# Sequential side-chain replacements in a nanobody against a chagasin-domain protein

The target was a proteinase inhibitor I42 chagasin domain-containing protein from Methylococcaceae.

Target sequence: MRLSENDSGKTVEINASNELELILPGKSTTGYVWEVSSLDLNILELSETRFIASDKAIGAGGIEIIKLHPIATGKSKVKLIFHKPFEKNELPLKTFEVTVIIKETVMNK

Starting nanobody sequence: EVQLVESGGGLVQAGESLRLSCAASGSKISFFTAGWYRQPPGKQREGVAAIASNGLTFYAESVKGRFAISKANAKNTVYLQMNSLRPEDTAVYYCKVRFLDNDYWGQGTQVTVSS

Structures and outcomes alike were computed, not measured: each replacement was judged by how a model scored the predicted interface. Residues are numbered sequentially along each chain, not by an antibody scheme.

## Tyrosine 59 to methionine

The first step replaced tyrosine 59 with methionine in the starting design, and predicted binding was essentially unchanged. This CDR2 residue sat at the rim of the interface, where Tyr59 only grazed the target's Phe86, and Met59 did the same. With so little contact at stake, a change of side chain probably had little to act on. The starting design remained the current lead.

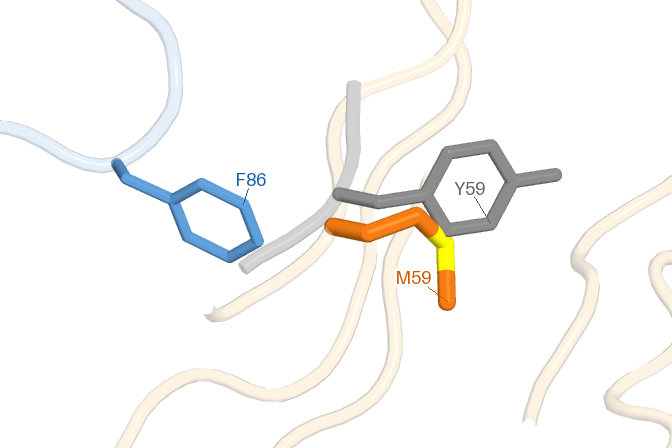
Tyrosine 59 to methionine is shown beside the target's Phe86, with the old side chain in gray, the new one in orange and the target residue in blue. Dashes in these pictures mark polar contacts in a single prediction; the description keeps to bonds found in a majority of the models.

## Asparagine 102 to arginine

Replacing asparagine 102 with arginine, near the end of CDR3, also left the predicted ranking about where it was. Neither Asn102 nor Arg102 held a lasting contact with the target. The longer, positively charged side chain found no partner, which fits the neutral result. The starting design was still the lead.

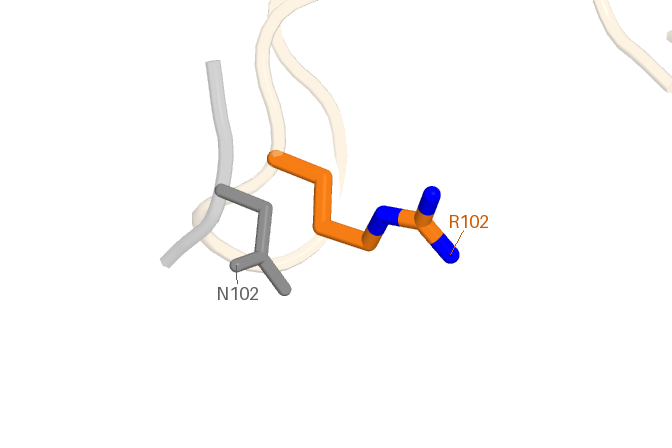
Asparagine 102 to arginine is shown, with no target residue close enough to be drawn.

## Leucine 100 to serine

Leucine 100 to serine, in CDR3, ranked worse than the current lead. Leu100 had rested against the target's Ser37, Ser38 and Leu41. The model did not settle on a reliable placement for the serine variant, so its new contacts cannot be read. A likely reason for the loss is that serine is small and polar, and could not replace the greasy surface that leucine offered Leu41. The lead was unchanged.

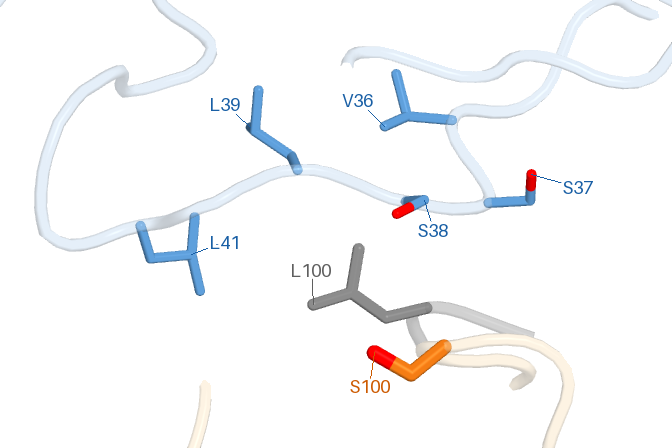
Leucine 100 to serine is shown with the variant laid onto the earlier design's pose, near the target's Val36, Ser37, Ser38, Leu39 and Leu41.

## Arginine 98 to tyrosine

Arginine 98 to tyrosine, also in CDR3, was favored by the calculation and became the current lead. Arg98 had lain against the target's Glu35 and His83 and formed a salt bridge with Glu35. Tyr98 kept both neighbors but gave up the salt bridge. Elsewhere, the backbone hydrogen bond from the binder's Asn54 to Thr49 disappeared, while Thr33 moved against Glu35. The charge pair was evidently not essential to the prediction; an uncharged aromatic ring may simply suit this patch better than a charged chain.

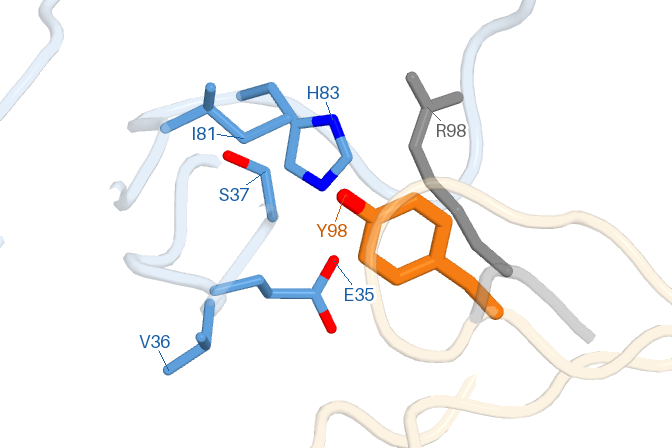
Arginine 98 to tyrosine is shown near the target's Glu35, Val36, Ser37, Ile81 and His83.

## Phenylalanine 31 to histidine

With Tyr98 in place, phenylalanine 31 in CDR1 was replaced with histidine, and the predicted affinity stayed about the same. Phe31 had covered the target's Leu46, Ser47, Glu48 and Thr49. His31 held on to all of these but Ser47 and added a hydrogen bond to Thr49. Histidine is smaller and more polar than phenylalanine but still aromatic, so the new bond may have offset the lost packing. Without a gain, the replacement was not carried forward.

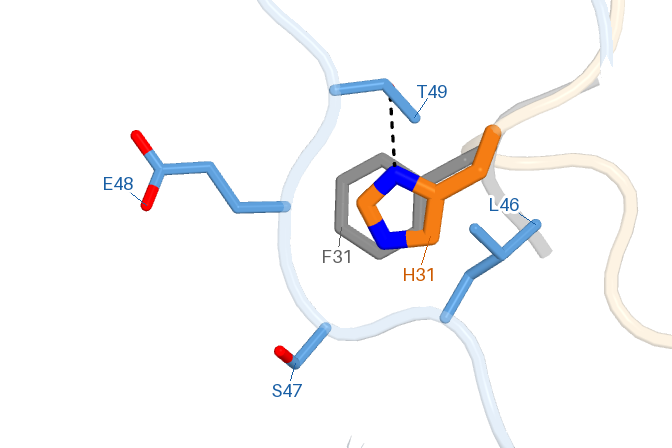
Phenylalanine 31 to histidine is shown near the target's Leu46, Ser47, Glu48 and Thr49.

## Threonine 33 to histidine

Threonine 33 to histidine, in CDR1, reduced predicted binding. Thr33 had touched the target's Glu35 and Pro85, with a side-chain hydrogen bond to Glu35. His33 stayed against both residues, but its only hydrogen bond to Glu35 now came from the backbone. New backbone hydrogen bonds from Ser53, Asn54 and Asp101 did not rescue the ranking, and Tyr98 lost its contact with His83. The missing side-chain bond is one plausible cause. The Tyr98 design stayed in the lead.

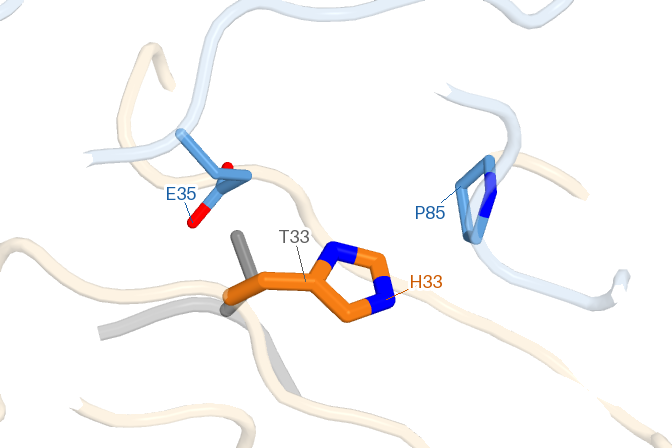
Threonine 33 to histidine is shown near the target's Glu35 and Pro85.

## Phenylalanine 99 to alanine

Phenylalanine 99 to alanine, in CDR3, ranked far worse than the current lead. Phe99 had made only light contact with the target's Leu41 and Leu46, and Ala99 made none that lasted. Tyr98 also shifted, leaving His83 for Ile81. Alanine removes nearly all of a large hydrophobic side chain, but the direct contacts lost were too slight to account for so large a drop. The contacts leave the size of this effect unexplained, and the lead did not change.

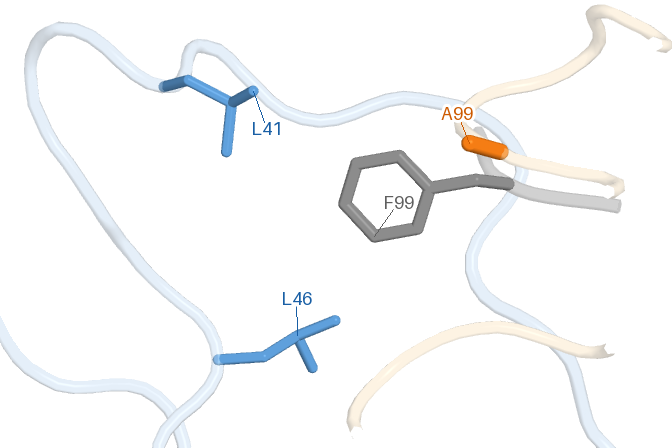
Phenylalanine 99 to alanine is shown near the target's Leu41 and Leu46.

## Serine 30 to valine

Serine 30 to valine, in CDR1, ranked better and gave a new current lead, carrying Val30 and Tyr98. The residue itself explains little: Ser30 had just reached the target's Leu46, and Val30 held no steady contact at all. The visible changes were next door. Phe32 now lay against Val36 and Leu46, and Thr33 gained a backbone hydrogen bond to Glu35 while losing its packing there. The benefit may therefore be indirect, but the contacts do not prove it.

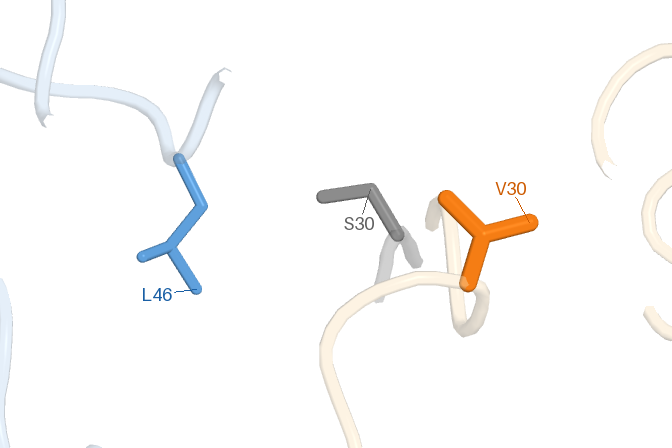
Serine 30 to valine is shown near the target's Leu46.

## Tyrosine 98 to arginine

This step returned position 98 from tyrosine to arginine, now alongside Val30, and the predicted ranking fell. Tyr98 had been in contact with the target's Glu35, Ile81 and His83; Arg98 kept only His83, and its former salt bridge with Glu35 did not return. Ser53, Asn54 and Leu100 each lost a contact as well. The result agrees with the earlier comparison at this position: the aromatic residue was again preferred to the charged one. Tyr98 was retained.

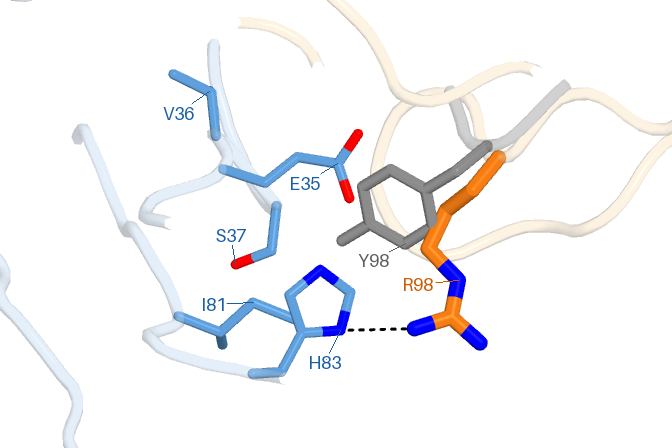
Tyrosine 98 to arginine is shown near the target's Glu35, Val36, Ser37, Ile81 and His83.

## Phenylalanine 58 to leucine

Phenylalanine 58 to leucine, in CDR2, was disfavored by the calculation. Phe58 had lain across the target's Gly31 and Val33. Leu58 left both and rested on Phe86 instead, while neighboring Leu56 lost its contact with Phe51. Leucine is hydrophobic too, so greasiness alone was apparently not enough; the broader, flat ring may cover this area better. The lead kept Phe58.

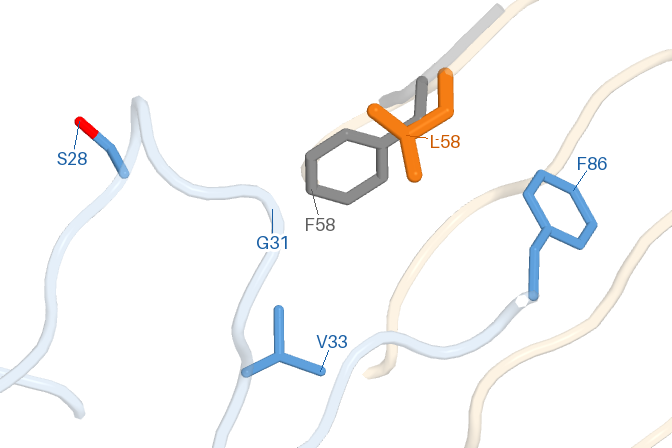
Phenylalanine 58 to leucine is shown near the target's Ser28, Gly31, Val33 and Phe86.

## Leucine 100 to tyrosine

Leucine 100 to tyrosine caused a large fall in predicted affinity. Leu100 had been packed against the target's Val36, Ser38 and Leu41; Tyr100 touched Val36, Leu39 and Leu41. It thus kept much of its own contact, but others lost theirs: Phe32 left Val36, Asn54 left Glu64 and Phe99 left Leu41. Tyrosine is considerably bulkier than leucine, and making room for it may have disturbed these neighbors. The lead was unchanged.

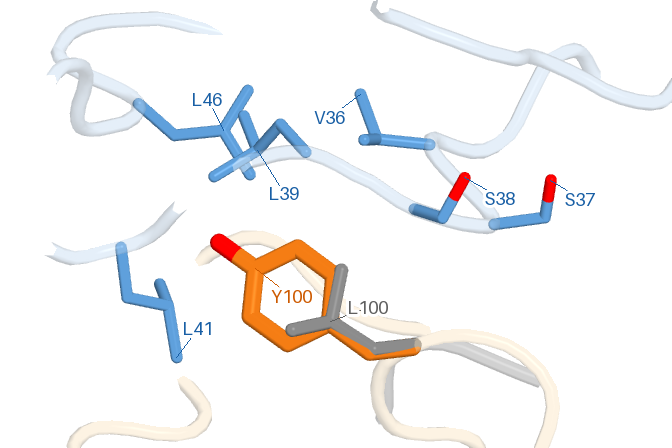
Leucine 100 to tyrosine is shown near the target's Val36, Ser37, Ser38, Leu39, Leu41 and Leu46.

## Threonine 33 to glutamate

Threonine 33 to glutamate improved predicted binding, and the current lead now carried Val30, Glu33 and Tyr98. Thr33 had been hydrogen-bonded to the target's Glu35 through both backbone and side chain, and had rested on Pro85. Glu33 lost those bonds and placed a second negative charge near Glu35, ordinarily a cost. In return it gained a hydrogen bond to His83, which may have outweighed that penalty. Tyr37 also gained a side-chain hydrogen bond to the backbone of Pro85 and a contact with Lys88, although Phe32 lost its contacts with Val36 and Leu46.

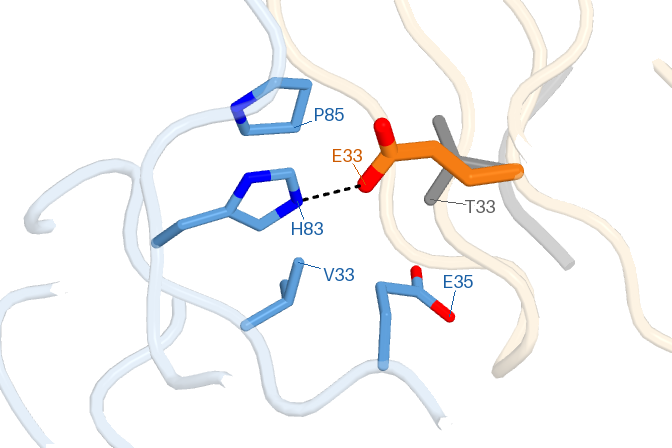
Threonine 33 to glutamate is shown near the target's Val33, Glu35, His83 and Pro85.

## Phenylalanine 31 to serine

In the Glu33 background, phenylalanine 31 to serine ranked worse. Phe31 had spanned the target's Leu46, Ser47, Glu48 and Thr49, whereas Ser31 reached only Leu46. The small, polar side chain probably left much of this surface uncovered. Tyr37 also moved from Lys88 to Phe86. Phe31 stayed in the lead.

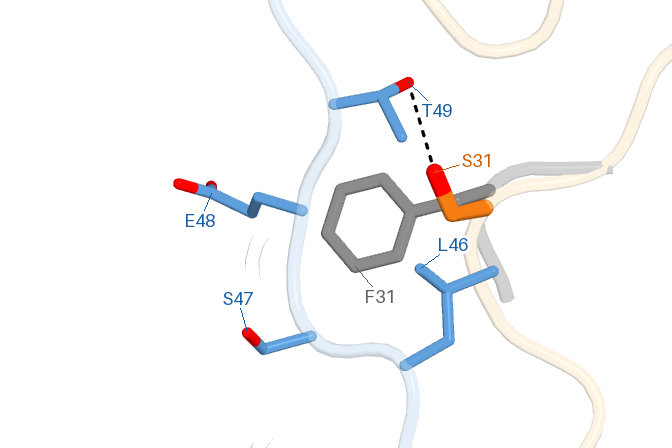
Phenylalanine 31 to serine is shown near the target's Leu46, Ser47, Glu48 and Thr49.

## Phenylalanine 58 to leucine, with glutamate 33 present

The leucine replacement at position 58 was repeated on the newer lead, and it again ranked worse. Here Phe58 had covered the target's Gly31, Val33 and Pro85, and Leu58 kept only Pro85. A new contact between Phe99 and Leu41 did not make up the difference. In both backgrounds leucine lost Gly31 and Val33, consistent with a need for the larger aromatic surface.

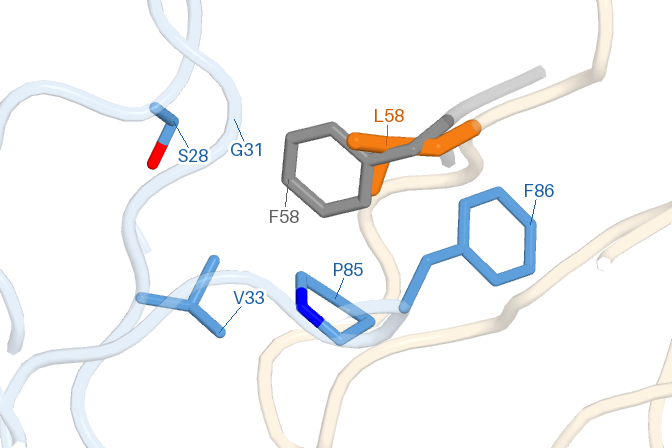
Phenylalanine 58 to leucine is shown near the target's Ser28, Gly31, Val33, Pro85 and Phe86.

## Alanine 50 to leucine

Alanine 50 to leucine, in CDR2, ranked far worse. Both Ala50 and Leu50 lay against the target's Pro85 and Phe86, so the residue's own list of contacts did not change. The difference appeared at Tyr37, which lost its hydrogen bond to the backbone of Pro85 and its contact with Lys88, and turned to Phe86. Leucine's extra bulk may have crowded this corner. The lead kept alanine.

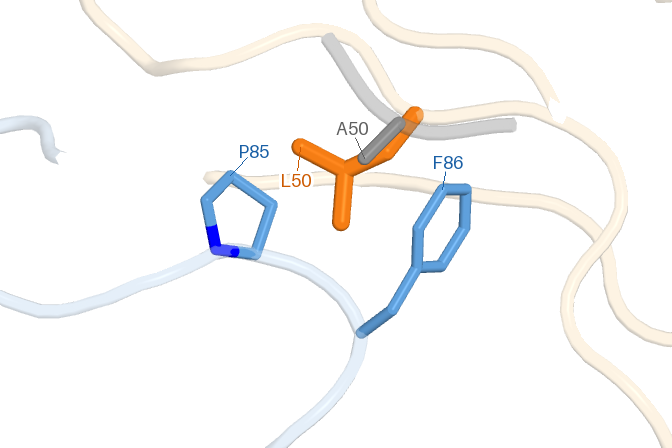
Alanine 50 to leucine is shown near the target's Pro85 and Phe86.

## Phenylalanine 31 to methionine

Phenylalanine 31 to methionine also lowered the predicted ranking. Met31 kept the target's Leu46 and Ser47 but lost Glu48 and Thr49. Phe32 regained Val36 and Leu46, yet Tyr37 left Lys88 and Leu100 left Val36. Methionine is hydrophobic and fairly long but has no ring, so aromaticity may matter here alongside size. Phe31 was retained.

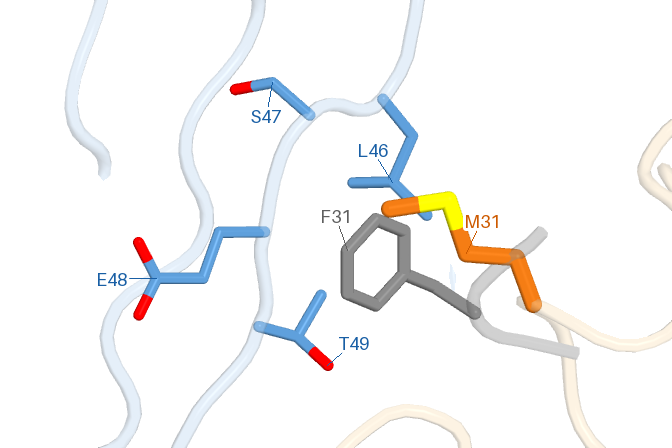
Phenylalanine 31 to methionine is shown near the target's Leu46, Ser47, Glu48 and Thr49.

## Tyrosine 59 to leucine

Tyrosine 59 to leucine left predicted binding about the same. Like Tyr59, Leu59 made only marginal contact with the target's Phe86. Lys28 gained a contact with Leu41 and Tyr37 lost Lys88, with no clear net effect. The position again appeared tolerant, and the lead kept tyrosine.

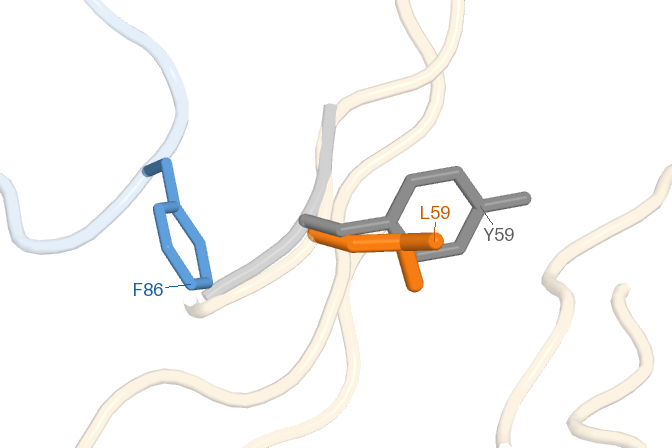
Tyrosine 59 to leucine is shown near the target's Phe86.

## The overall best design

The best design was the starting nanobody with serine 30 to valine, threonine 33 to glutamate and arginine 98 to tyrosine. It ranked far better than the start, and its predicted interface was modelled with confidence.

Best design sequence: EVQLVESGGGLVQAGESLRLSCAASGSKIVFFEAGWYRQPPGKQREGVAAIASNGLTFYAESVKGRFAISKANAKNTVYLQMNSLRPEDTAVYYCKVYFLDNDYWGQGTQVTVSS

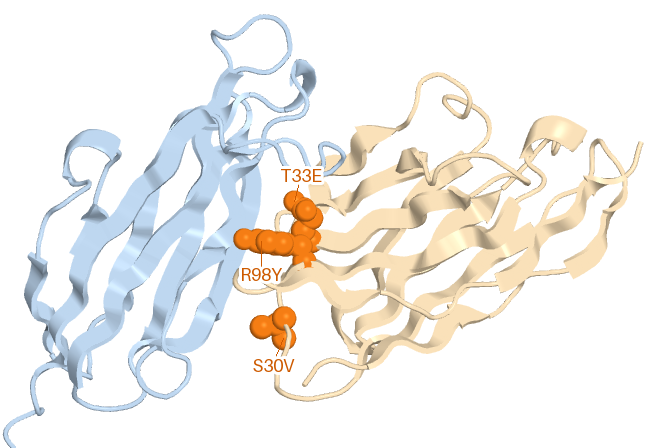
The whole final complex is shown with the target in pale blue, the binder in pale orange and the side chains that differ from the start as orange spheres.

## What this target wants from a binder

The predictions favored a largely hydrophobic, partly aromatic binder surface with a few well-placed polar groups. In CDR1, position 31 called for an aromatic side chain over the target's Leu46 to Thr49 stretch: phenylalanine and histidine ranked alike, while serine and methionine fell behind. At position 33, glutamate was preferred to threonine, and threonine to histidine. A hydrogen bond to His83 is the likeliest advantage of glutamate, despite its closeness to Glu35. Valine was better than serine at position 30, for reasons the contacts leave open.

In CDR2, position 58 favored phenylalanine over leucine in two backgrounds, against Gly31 and Val33. Position 50 favored small alanine beside Pro85 and Phe86; leucine there was strongly disfavored.

In CDR3, tyrosine outranked arginine at position 98 both times they were compared, so a salt bridge to Glu35 is not a safe goal in itself. Position 100 favored leucine, with serine probably too small and polar and tyrosine probably too bulky. Phenylalanine 99 should be kept from shrinking to alanine, even though its visible contacts were slight. Positions 59 and 102 tolerated the replacements tried, and seem poor places to look for large gains.